A methionine in a loop, just past a serine and just before a strand, is the most distinctive residue of this site on a Rieske domain-containing protein from Bacteroidota. The binder is a nanobody, and numbering runs sequentially along each chain instead of following an antibody scheme. Every structure and binding outcome here is predicted, not measured.

Target sequence: MMHKKRLIILLVFTSAFFSCQKDTHPVPNVYVNIYINVTSTQYIELNNIGGWLYLTGGYNGIIVYRRSLNEFMAFDRACPHHPYNSPALDVDASGMLAECSDCGSSFLLYDGTVVQGPANLPLKAYRTIFDGIHLRIYN

Starting nanobody: QVQLAESGGGLVQPGGSLRLSCSASGGNVVLIIMGWYRQAPGKQRELVASIFLLGIPLTNYADSVKGRFTISRDNVEKRVYLEMNNLKPEDTAVYYCNAKRVRRDYWGQGTQVTVSS

Computed backbone of the complex, before any changes:
Amino acid sequence: MMHKKRLIILLVFTSAFFSCQKDTHPVPNVYVNIYINVTSTQYIELNNIGGWLYLTGGYNGIIVYRRSLNEFMAFDRACPHHPYNSPALDVDASGMLAECSDCGSSFLLYDGTVVQGPANLPLKAYRTIFDGIHLRIYN
Amino acid sequence: QVQLAESGGGLVQPGGSLRLSCSASGGNVVLIIMGWYRQAPGKQRELVASIFLLGIPLTNYADSVKGRFTISRDNVEKRVYLEMNNLKPEDTAVYYCNAKRVRRDYWGQGTQVTVSS
């Protein structure tokens, strides 16, 4: 008596589940789709290279950082070390690091990488597109 | 161990100029950010200017000094400079150099700047 085709179907379905696991960052995913007119006086800090400001959105707020003439970085303000139980990350006095006031982790705004632990993962980044006037921040 | 030495402070009349220098010595380490902070008597230490040391020289300035002060770097000499123009009495303070590397900060001993007529 041959085994039924049901076993083959089950194995195919289990293989498909492994291919769907791509997001392992500890900061939870939330929908982000923000448009900014950087020429608005509301966003004047973003007119300068190295300028930054906070936005509402994401899991724990967003830091926007102008890395170059044509490049913006956007990061969730949740600390990757303990995203559920921490205050939002703050930009430090230098204007170049994000810091967690709870655990003392710090991160470069230039690329989101860890400068000081205990965090060992970079900031959660959002995608950006800039056309010279309008900045879109999204995931 | 990295040591920071500040120089270039002094007494200057209002409207005058000074150039501060900070040299980094000791250890063979990569510094990420350097900056100038100041502390006036009875006040908290505050940022004056900071500069990114890797790649493009990104800068940040306190609002009170924008347009008057310029931070710059010399990677060959391992120095940072603060050009201070149109100095005002409220700029009177001890100016401290700061340097950051992965997991460490370093501070200089400070240099006095006094703006007085």
């Amino acid at each position: 008596m041959m085994h039924k085709k049901r076993l083959i179907i089950l194995l195919v379905f289990t293989s498909a589940f492994f291919s769907c696991q791509k997001d392992t960052h500890p900061v939870p995913n939330v929908y982000v789709n923000i448009y900014i007119n950087v020429t608005s006086t509301q966003y004047i800090e973003l007119n300068n290279i190295g300028g930054w400001l906070y936005l509402t959105g994401g899991y724990n707020g967003i830091i926007v950082y102008r890395r170059s003439l044509n490049e913006f970085m956007a990061f969730d303000r949740a600390c990757p070390h303990h995203p559920y139980n921490s205050p939002a990350l703050d930009v430090d006095a230098s204007g170049m690091l994000a810091e967690c006031s709870d655990c003392g982790s710090s991160f470069l705004l230039y690329d989101g990488t860890v400068v000081q632990g205990p965090a060992n993962l970079p900031l959660k980044a959002y995608r950006t597109i800039f056309d010279g006037i309008h900045l879109r921040i999204y995931n | 161990q990295v040591q920071l030495a500040e120089s270039g402070g002094g007494l200057v009349q209002p409207g005058g100029s000074l150039r501060l220098s900070c040299s980094a010595s000791g250890g063979n380490v990569v510094l990420i950010i350097m900056g100038w902070y100041r502390q006036a008597p009875g006040k908290q230490r505050e940022l004056v200017a900071s500069i990114f040391l890797l790649g493009i020289p990104l800068t940040n300035y306190a609002d009170s000094v924008k347009g008057r002060f310029t931070i710059s770097r010399d990677n060959v000499e391992k120095r940072v400079y603060l050009e201070m123009n149109n100095l005002k009495p409220e700029d009177t303070a001890v100016y401290y150099c700061n340097a950051k590397r992965v997991r460490r900060d370093y501070w200089g001993q400070g240099t006095q700047v006094t703006v007085s007529s």

At the start, the binder's I33 and F52 rest against that methionine, target M96. Binder S50 and N60 hydrogen-bond to the backbone of target S94, and binder L58 lies against target Y110. Each variant is made from the running best and compared with it, and all replacements are in the binder.

## F52L and R103I

What happens with F52L in CDR2 and R103I in CDR3?

Prediction: The effect is negative. L52 still meets target M96 and L108, while I103 grazes target Q116, where the arginine had no steady partner. Binder K100 gains a salt bridge to target D92. Leucine may cover the hydrophobic surface less fully than phenylalanine, but either replacement could be responsible.

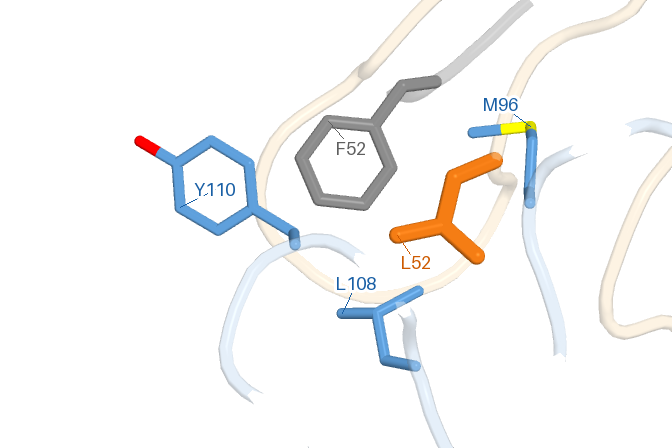
F52L beside target M96, L108 and Y110, with the old side chain gray, the new one orange and target residues blue. Only one of the repeated predictions is pictured each time, with dashes for its possible hydrogen bonds; the text counts only contacts that most of the models share.

## K100H

How does K100H in CDR3 fare?

Prediction: Its effect is positive, and it joins the running best. The lysine only brushes target D92, S94 and L97, whereas histidine hydrogen-bonds to target E99. Binder I32 also gains contact with target L97, and binder F52 with target V115. The shorter, stiffer side chain probably presents a better-placed donor to the carboxylate.

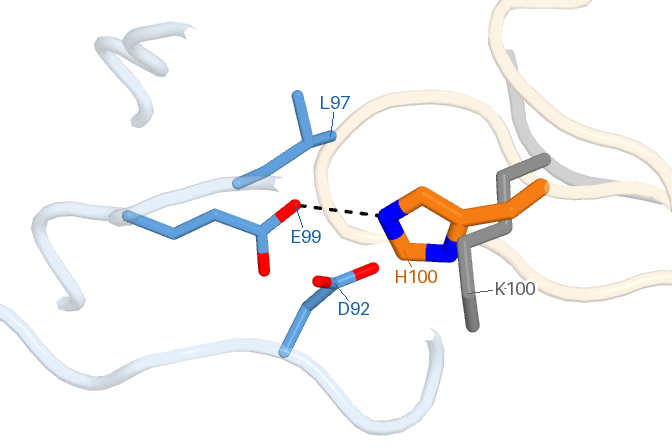
K100H near target D92, L97 and E99, with the old binder overlaid on the new pose.

## L58F and R103G

What comes of pairing L58F in CDR2 with R103G?

Prediction: The pair has a negative effect. F58 keeps the leucine's partners, target L108 and Y110. Glycine gives up the hydrogen bonds that R103 now makes to the backbone of target S101 and D102, along with its contact with target G104. That loss is a plausible cause, though the larger ring may contribute.

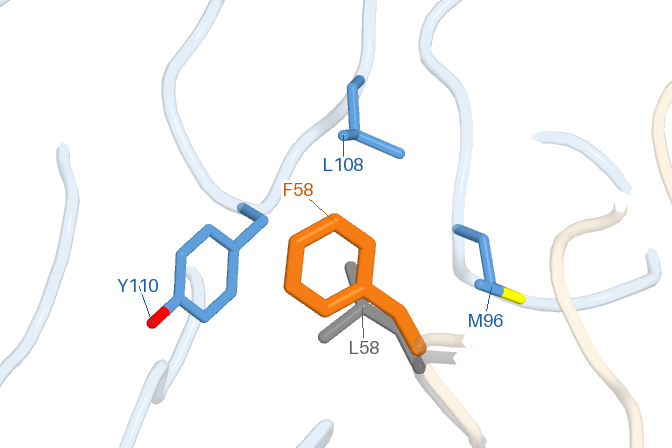
L58F with target M96, L108 and Y110.

## L58R

What does L58R do alone?

Prediction: The effect is strongly negative. Leucine lies against target L108 and Y110, but with arginine the binder cannot be placed reliably. A long, charged side chain probably suits this hydrophobic patch poorly, since burying a charge means stripping away its water.

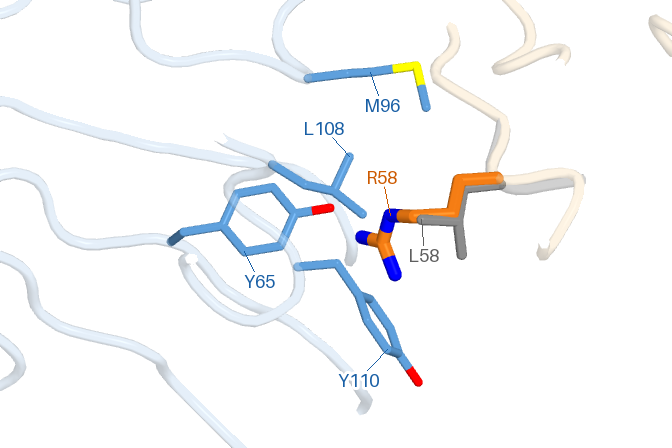
L58R overlaid on the earlier pose, near target Y65, M96, L108 and Y110.

## I32Y

How does the design respond to I32Y in CDR1?

Prediction: A large negative effect follows. Isoleucine fits against target L97 and V115, while the tyrosine variant has no dependable binding geometry. Its long, rigid ring may be too big for the space beside these aliphatic residues.

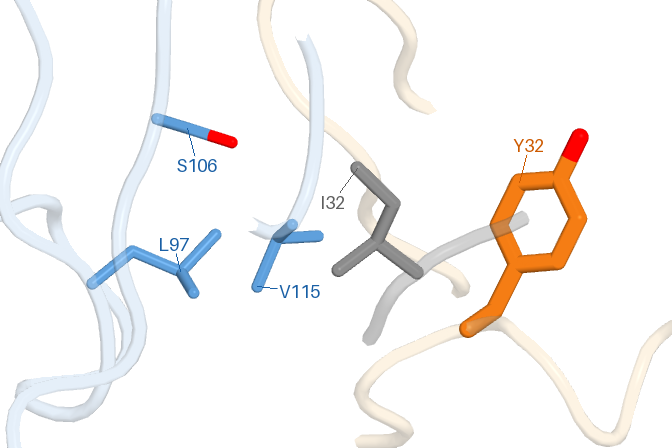
I32Y with target L97, S106 and V115.

## I33N and R103S

What if I33N in CDR1 comes with R103S?

Prediction: Together they are strongly negative. In the running best, I33 touches target S94, M96 and L97, and R103 bonds to the backbone of target S101 and D102. With both replaced, the binder's position becomes uncertain. Lost hydrophobic cover at 33 and lost reach at 103 could each contribute.

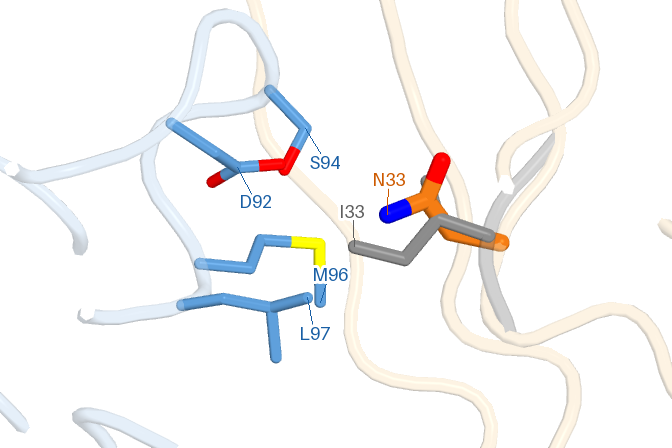
I33N overlaid on the earlier pose, near target D92, S94, M96 and L97.

## L54S

What is the effect of L54S in CDR2?

Prediction: It is negative. Leucine only skims target V115, and serine makes no lasting contact. Binder F52 also loses its contact with target M96, which suggests that L54 helps position its neighbours in the loop.

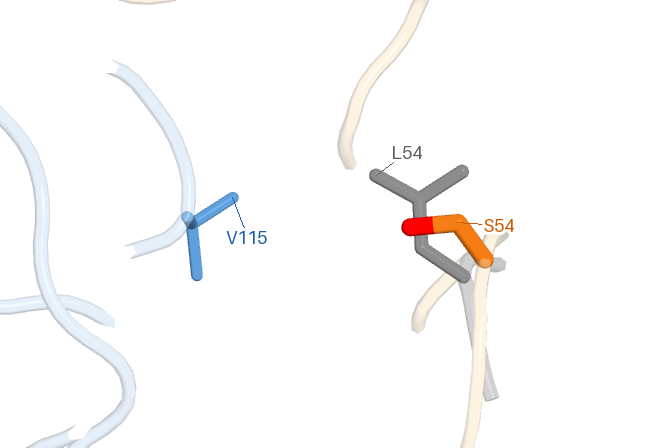
L54S beside target V115.

## V102N and R103L

How do V102N and R103L in CDR3 fare together?

Prediction: The effect is positive, and both are carried forward. Valine touches target G104 and Q116, and asparagine keeps only Q116. L103 trades the arginine's backbone hydrogen bonds for packing against target E99 and S101, while staying on target G104. Leucine may fit this surface more snugly, but neither replacement can be credited alone.

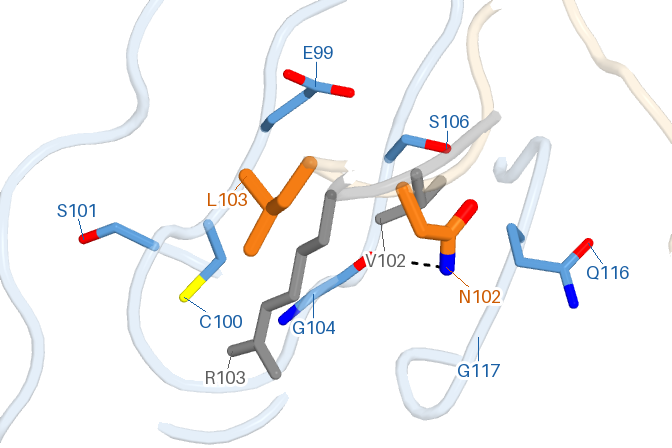
V102N and R103L with target E99, C100, S101, G104, S106, Q116 and G117.

## S50T

What does S50T in CDR2 change?

Prediction: The effect is about neutral, so serine stays. Threonine still rests on target S94 but lacks the serine's hydrogen bond to that residue's backbone. The bond may be dispensable, or the added methyl group may compensate for it.

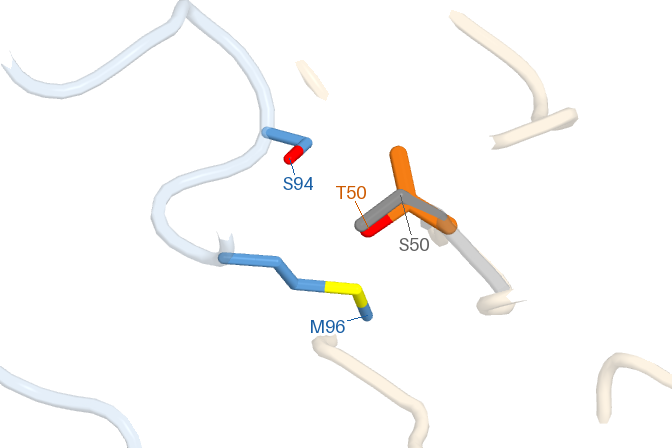
S50T with target S94 and M96.

## I33V and S50F

What follows from combining I33V with S50F?

Prediction: The outcome is sharply negative. I33 and S50 both sit against target S94, with I33 also on target M96 and L97, and the variant finds no convincing placement. Valine is a modest trim, so crowding by phenylalanine seems likelier, although this pair cannot settle the matter.

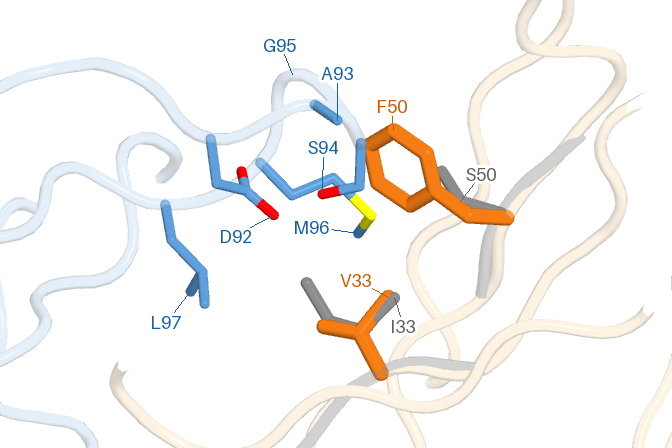
I33V and S50F overlaid on the earlier pose, near target D92, A93, S94, G95, M96 and L97.

## L54S and L58M

How does L54S behave alongside L58M?

Prediction: This pair has a large negative effect. Serine again loses the light touch on target V115, methionine keeps the leucine's contacts with target L108 and Y110, and binder D63 gains packing against target N48. L54S was unfavorable alone in an earlier design, but these contacts do not explain so large a drop.

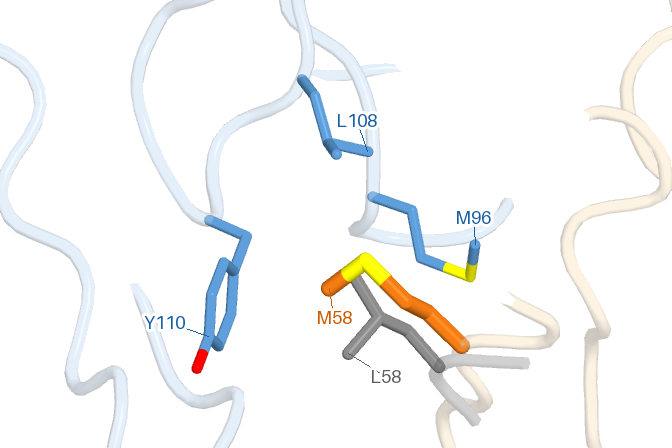
L58M with target M96, L108 and Y110.

## S50W

What about S50W by itself?

Prediction: It is strongly negative. Serine tucks against target S94 and bonds to its backbone, whereas tryptophan leaves the complex without a trustworthy arrangement. There is probably no room for a large ring so close to the target loop, which also fits the variant containing S50F.

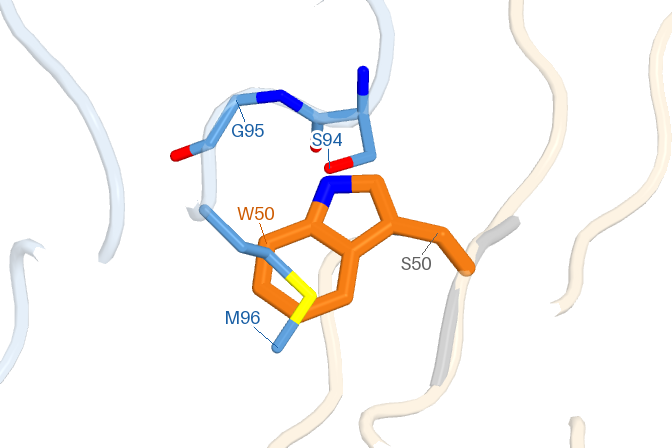
S50W overlaid on the earlier pose, near target S94, G95 and M96.

## I32P and S50N

Where do I32P and S50N leave the design?

Prediction: There is little net effect, and neither is kept. Proline retains target V115 and exchanges target L97 for Q116. N50 touches target S94 without the serine's hydrogen bond. Binder L58 and R101 gain contacts with target M96 and Q116 respectively, while binder L47 leaves target S94 and binder D63 loses a hydrogen bond to target N48. Gains and losses may cancel.

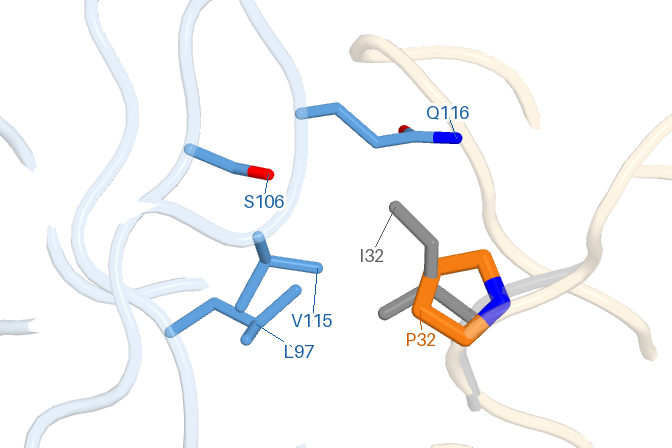
I32P with target L97, S106, V115 and Q116.

## S50G and F52D

What results from S50G together with F52D?

Prediction: The result is heavily negative. In the running best, S50 bonds to target S94 and F52 covers target L108 and V115, but the variant's docking is unresolved. A carboxylate facing those hydrophobic residues is a likely liability, and glycine may also loosen the binder's backbone.

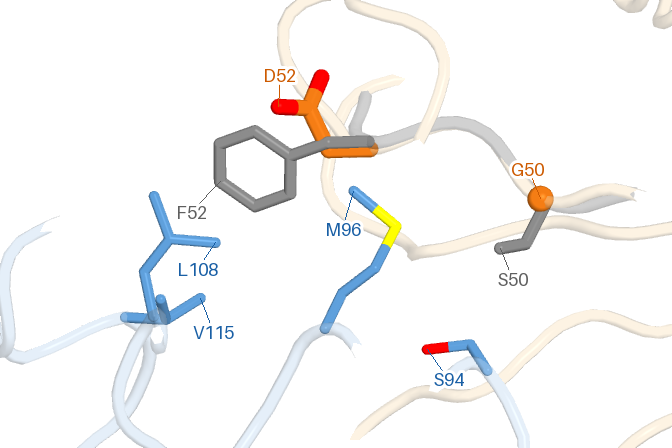
S50G and F52D overlaid on the earlier pose, near target S94, M96, L108 and V115.

## I33T and I51F

How does I33T fare with I51F in CDR2?

Prediction: The effect is positive, and both enter the running best. Threonine keeps target M96 but lets go of target S94 and L97. Position 51 only grazes target M96 before and after. Elsewhere, binder Y37 gains a hydrogen bond to the backbone of target S94, binder I32 reaches target Q116 and binder L58 reaches target M96, while binder L103 leaves target E99. The benefit may come from a small resettling of the interface, driven by either replacement or both.

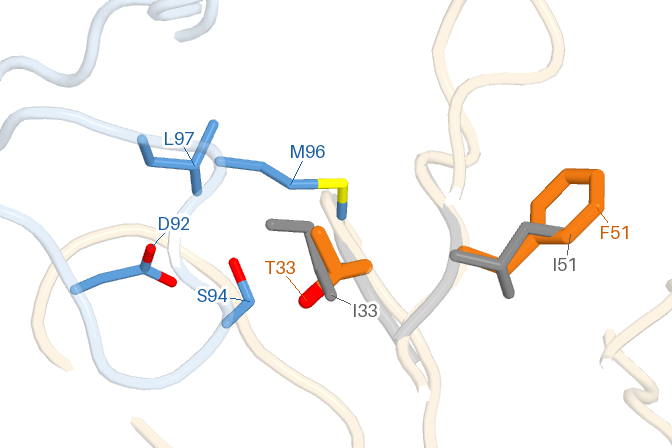
I33T and I51F with target D92, S94, M96 and L97.

## R101Q and L103A

What do R101Q and L103A do in CDR3?

Prediction: Their effect is negative. R101 lightly touches target E99 and Q116, and glutamine brushes only Q116. Alanine loses the leucine's packing against target S101 and G104 and merely skims target E99. Binder N102 also loses its hydrogen bond and packing with target G104, so the larger side chains may help seat this loop.

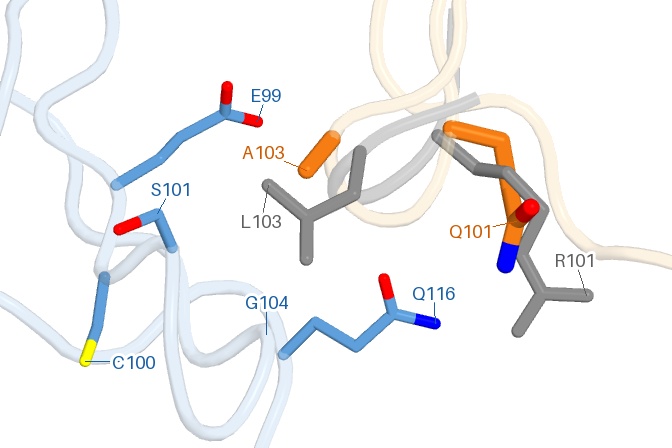
R101Q and L103A with target E99, C100, S101, G104 and Q116.

## L58H and N102D

What happens when L58H accompanies N102D?

Prediction: A strongly negative effect results. Histidine keeps target L108 and Y110 but loses M96. Aspartate hydrogen-bonds to target Q116, but lacks the asparagine's bond to the backbone of target G104 and its packing against both residues. Binder I56 leaves target Y110, while binder F52 and L103 gain target L97 and E99 respectively. From this variant alone, either replacement could be the cause.

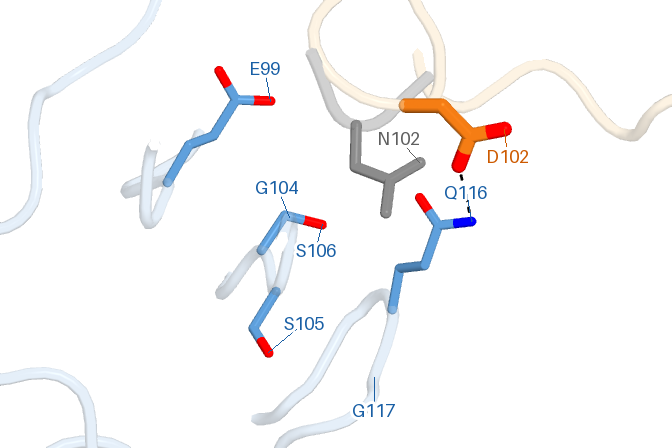
N102D with target E99, G104, S105, S106, Q116 and G117.

## N102D

And what does N102D do without L58H?

Prediction: The effect is again strongly negative, so this replacement suffices for a large loss. D102 bonds to target Q116 but loses target G104, while binder L103 regains target E99. Asparagine's amide can donate a hydrogen bond to a backbone carbonyl, and a charged aspartate cannot. That difference, perhaps with repulsion from target E99, is the likely explanation.

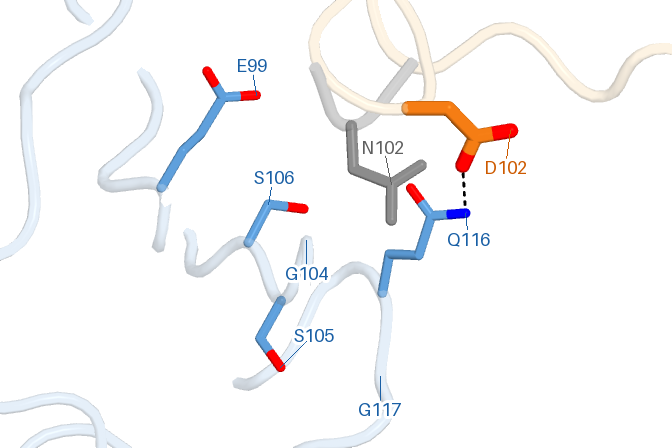
N102D alone, with target E99, G104, S105, S106, Q116 and G117.

## The overall best

The best design carries I33T, I51F, K100H, V102N and R103L. Their combined predicted effect is strongly positive relative to the start, and the interface is modelled with confidence.

Final nanobody: QVQLAESGGGLVQPGGSLRLSCSASGGNVVLITMGWYRQAPGKQRELVASFFLLGIPLTNYADSVKGRFTISRDNVEKRVYLEMNNLKPEDTAVYYCNAHRNLRDYWGQGTQVTVSS

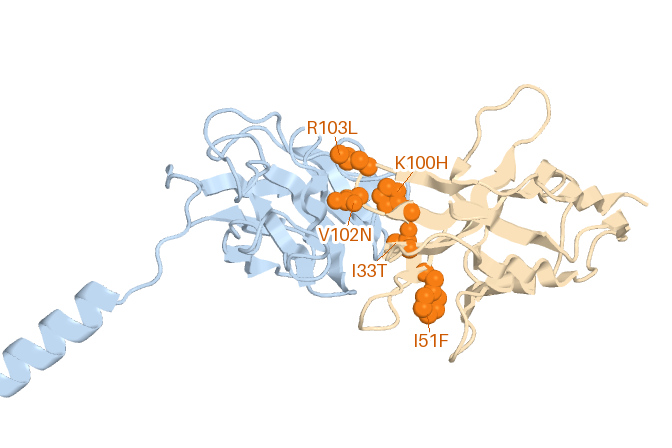
The whole final complex, with the target pale blue, the binder pale orange and side chains that differ from the start as orange spheres.

## What does this target want from a binder?

The predictions favor hydrophobic cover over target M96, L97, L108, Y110 and V115, supplied by binder I32, F52, I56 and L58, with L54 perhaps in support. Leucine is preferred at 58 and phenylalanine at 52, though most alternatives appear only alongside other replacements.

Around target S94, they favor hydrogen bonds to the backbone from binder Y37, S50 and N60. Compact size seems to matter more at 50 than the bond itself, since threonine and, in a pair, asparagine are tolerated. Threonine at 33 is favored together with phenylalanine at 51.

In CDR3, they favor well-placed hydrogen-bond donors, with binder H100 facing target E99 and binder N102 facing the backbone of target G104. Binder L103 beside them covers target S101 and G104.

For predicted binding, the clearest things to avoid in the binder are bulky aromatic rings at 32 or 50, arginine at 58, serine at 54 and aspartate at 102. Aspartate at 52 and asparagine at 33 are also suspect, though neither is tested alone.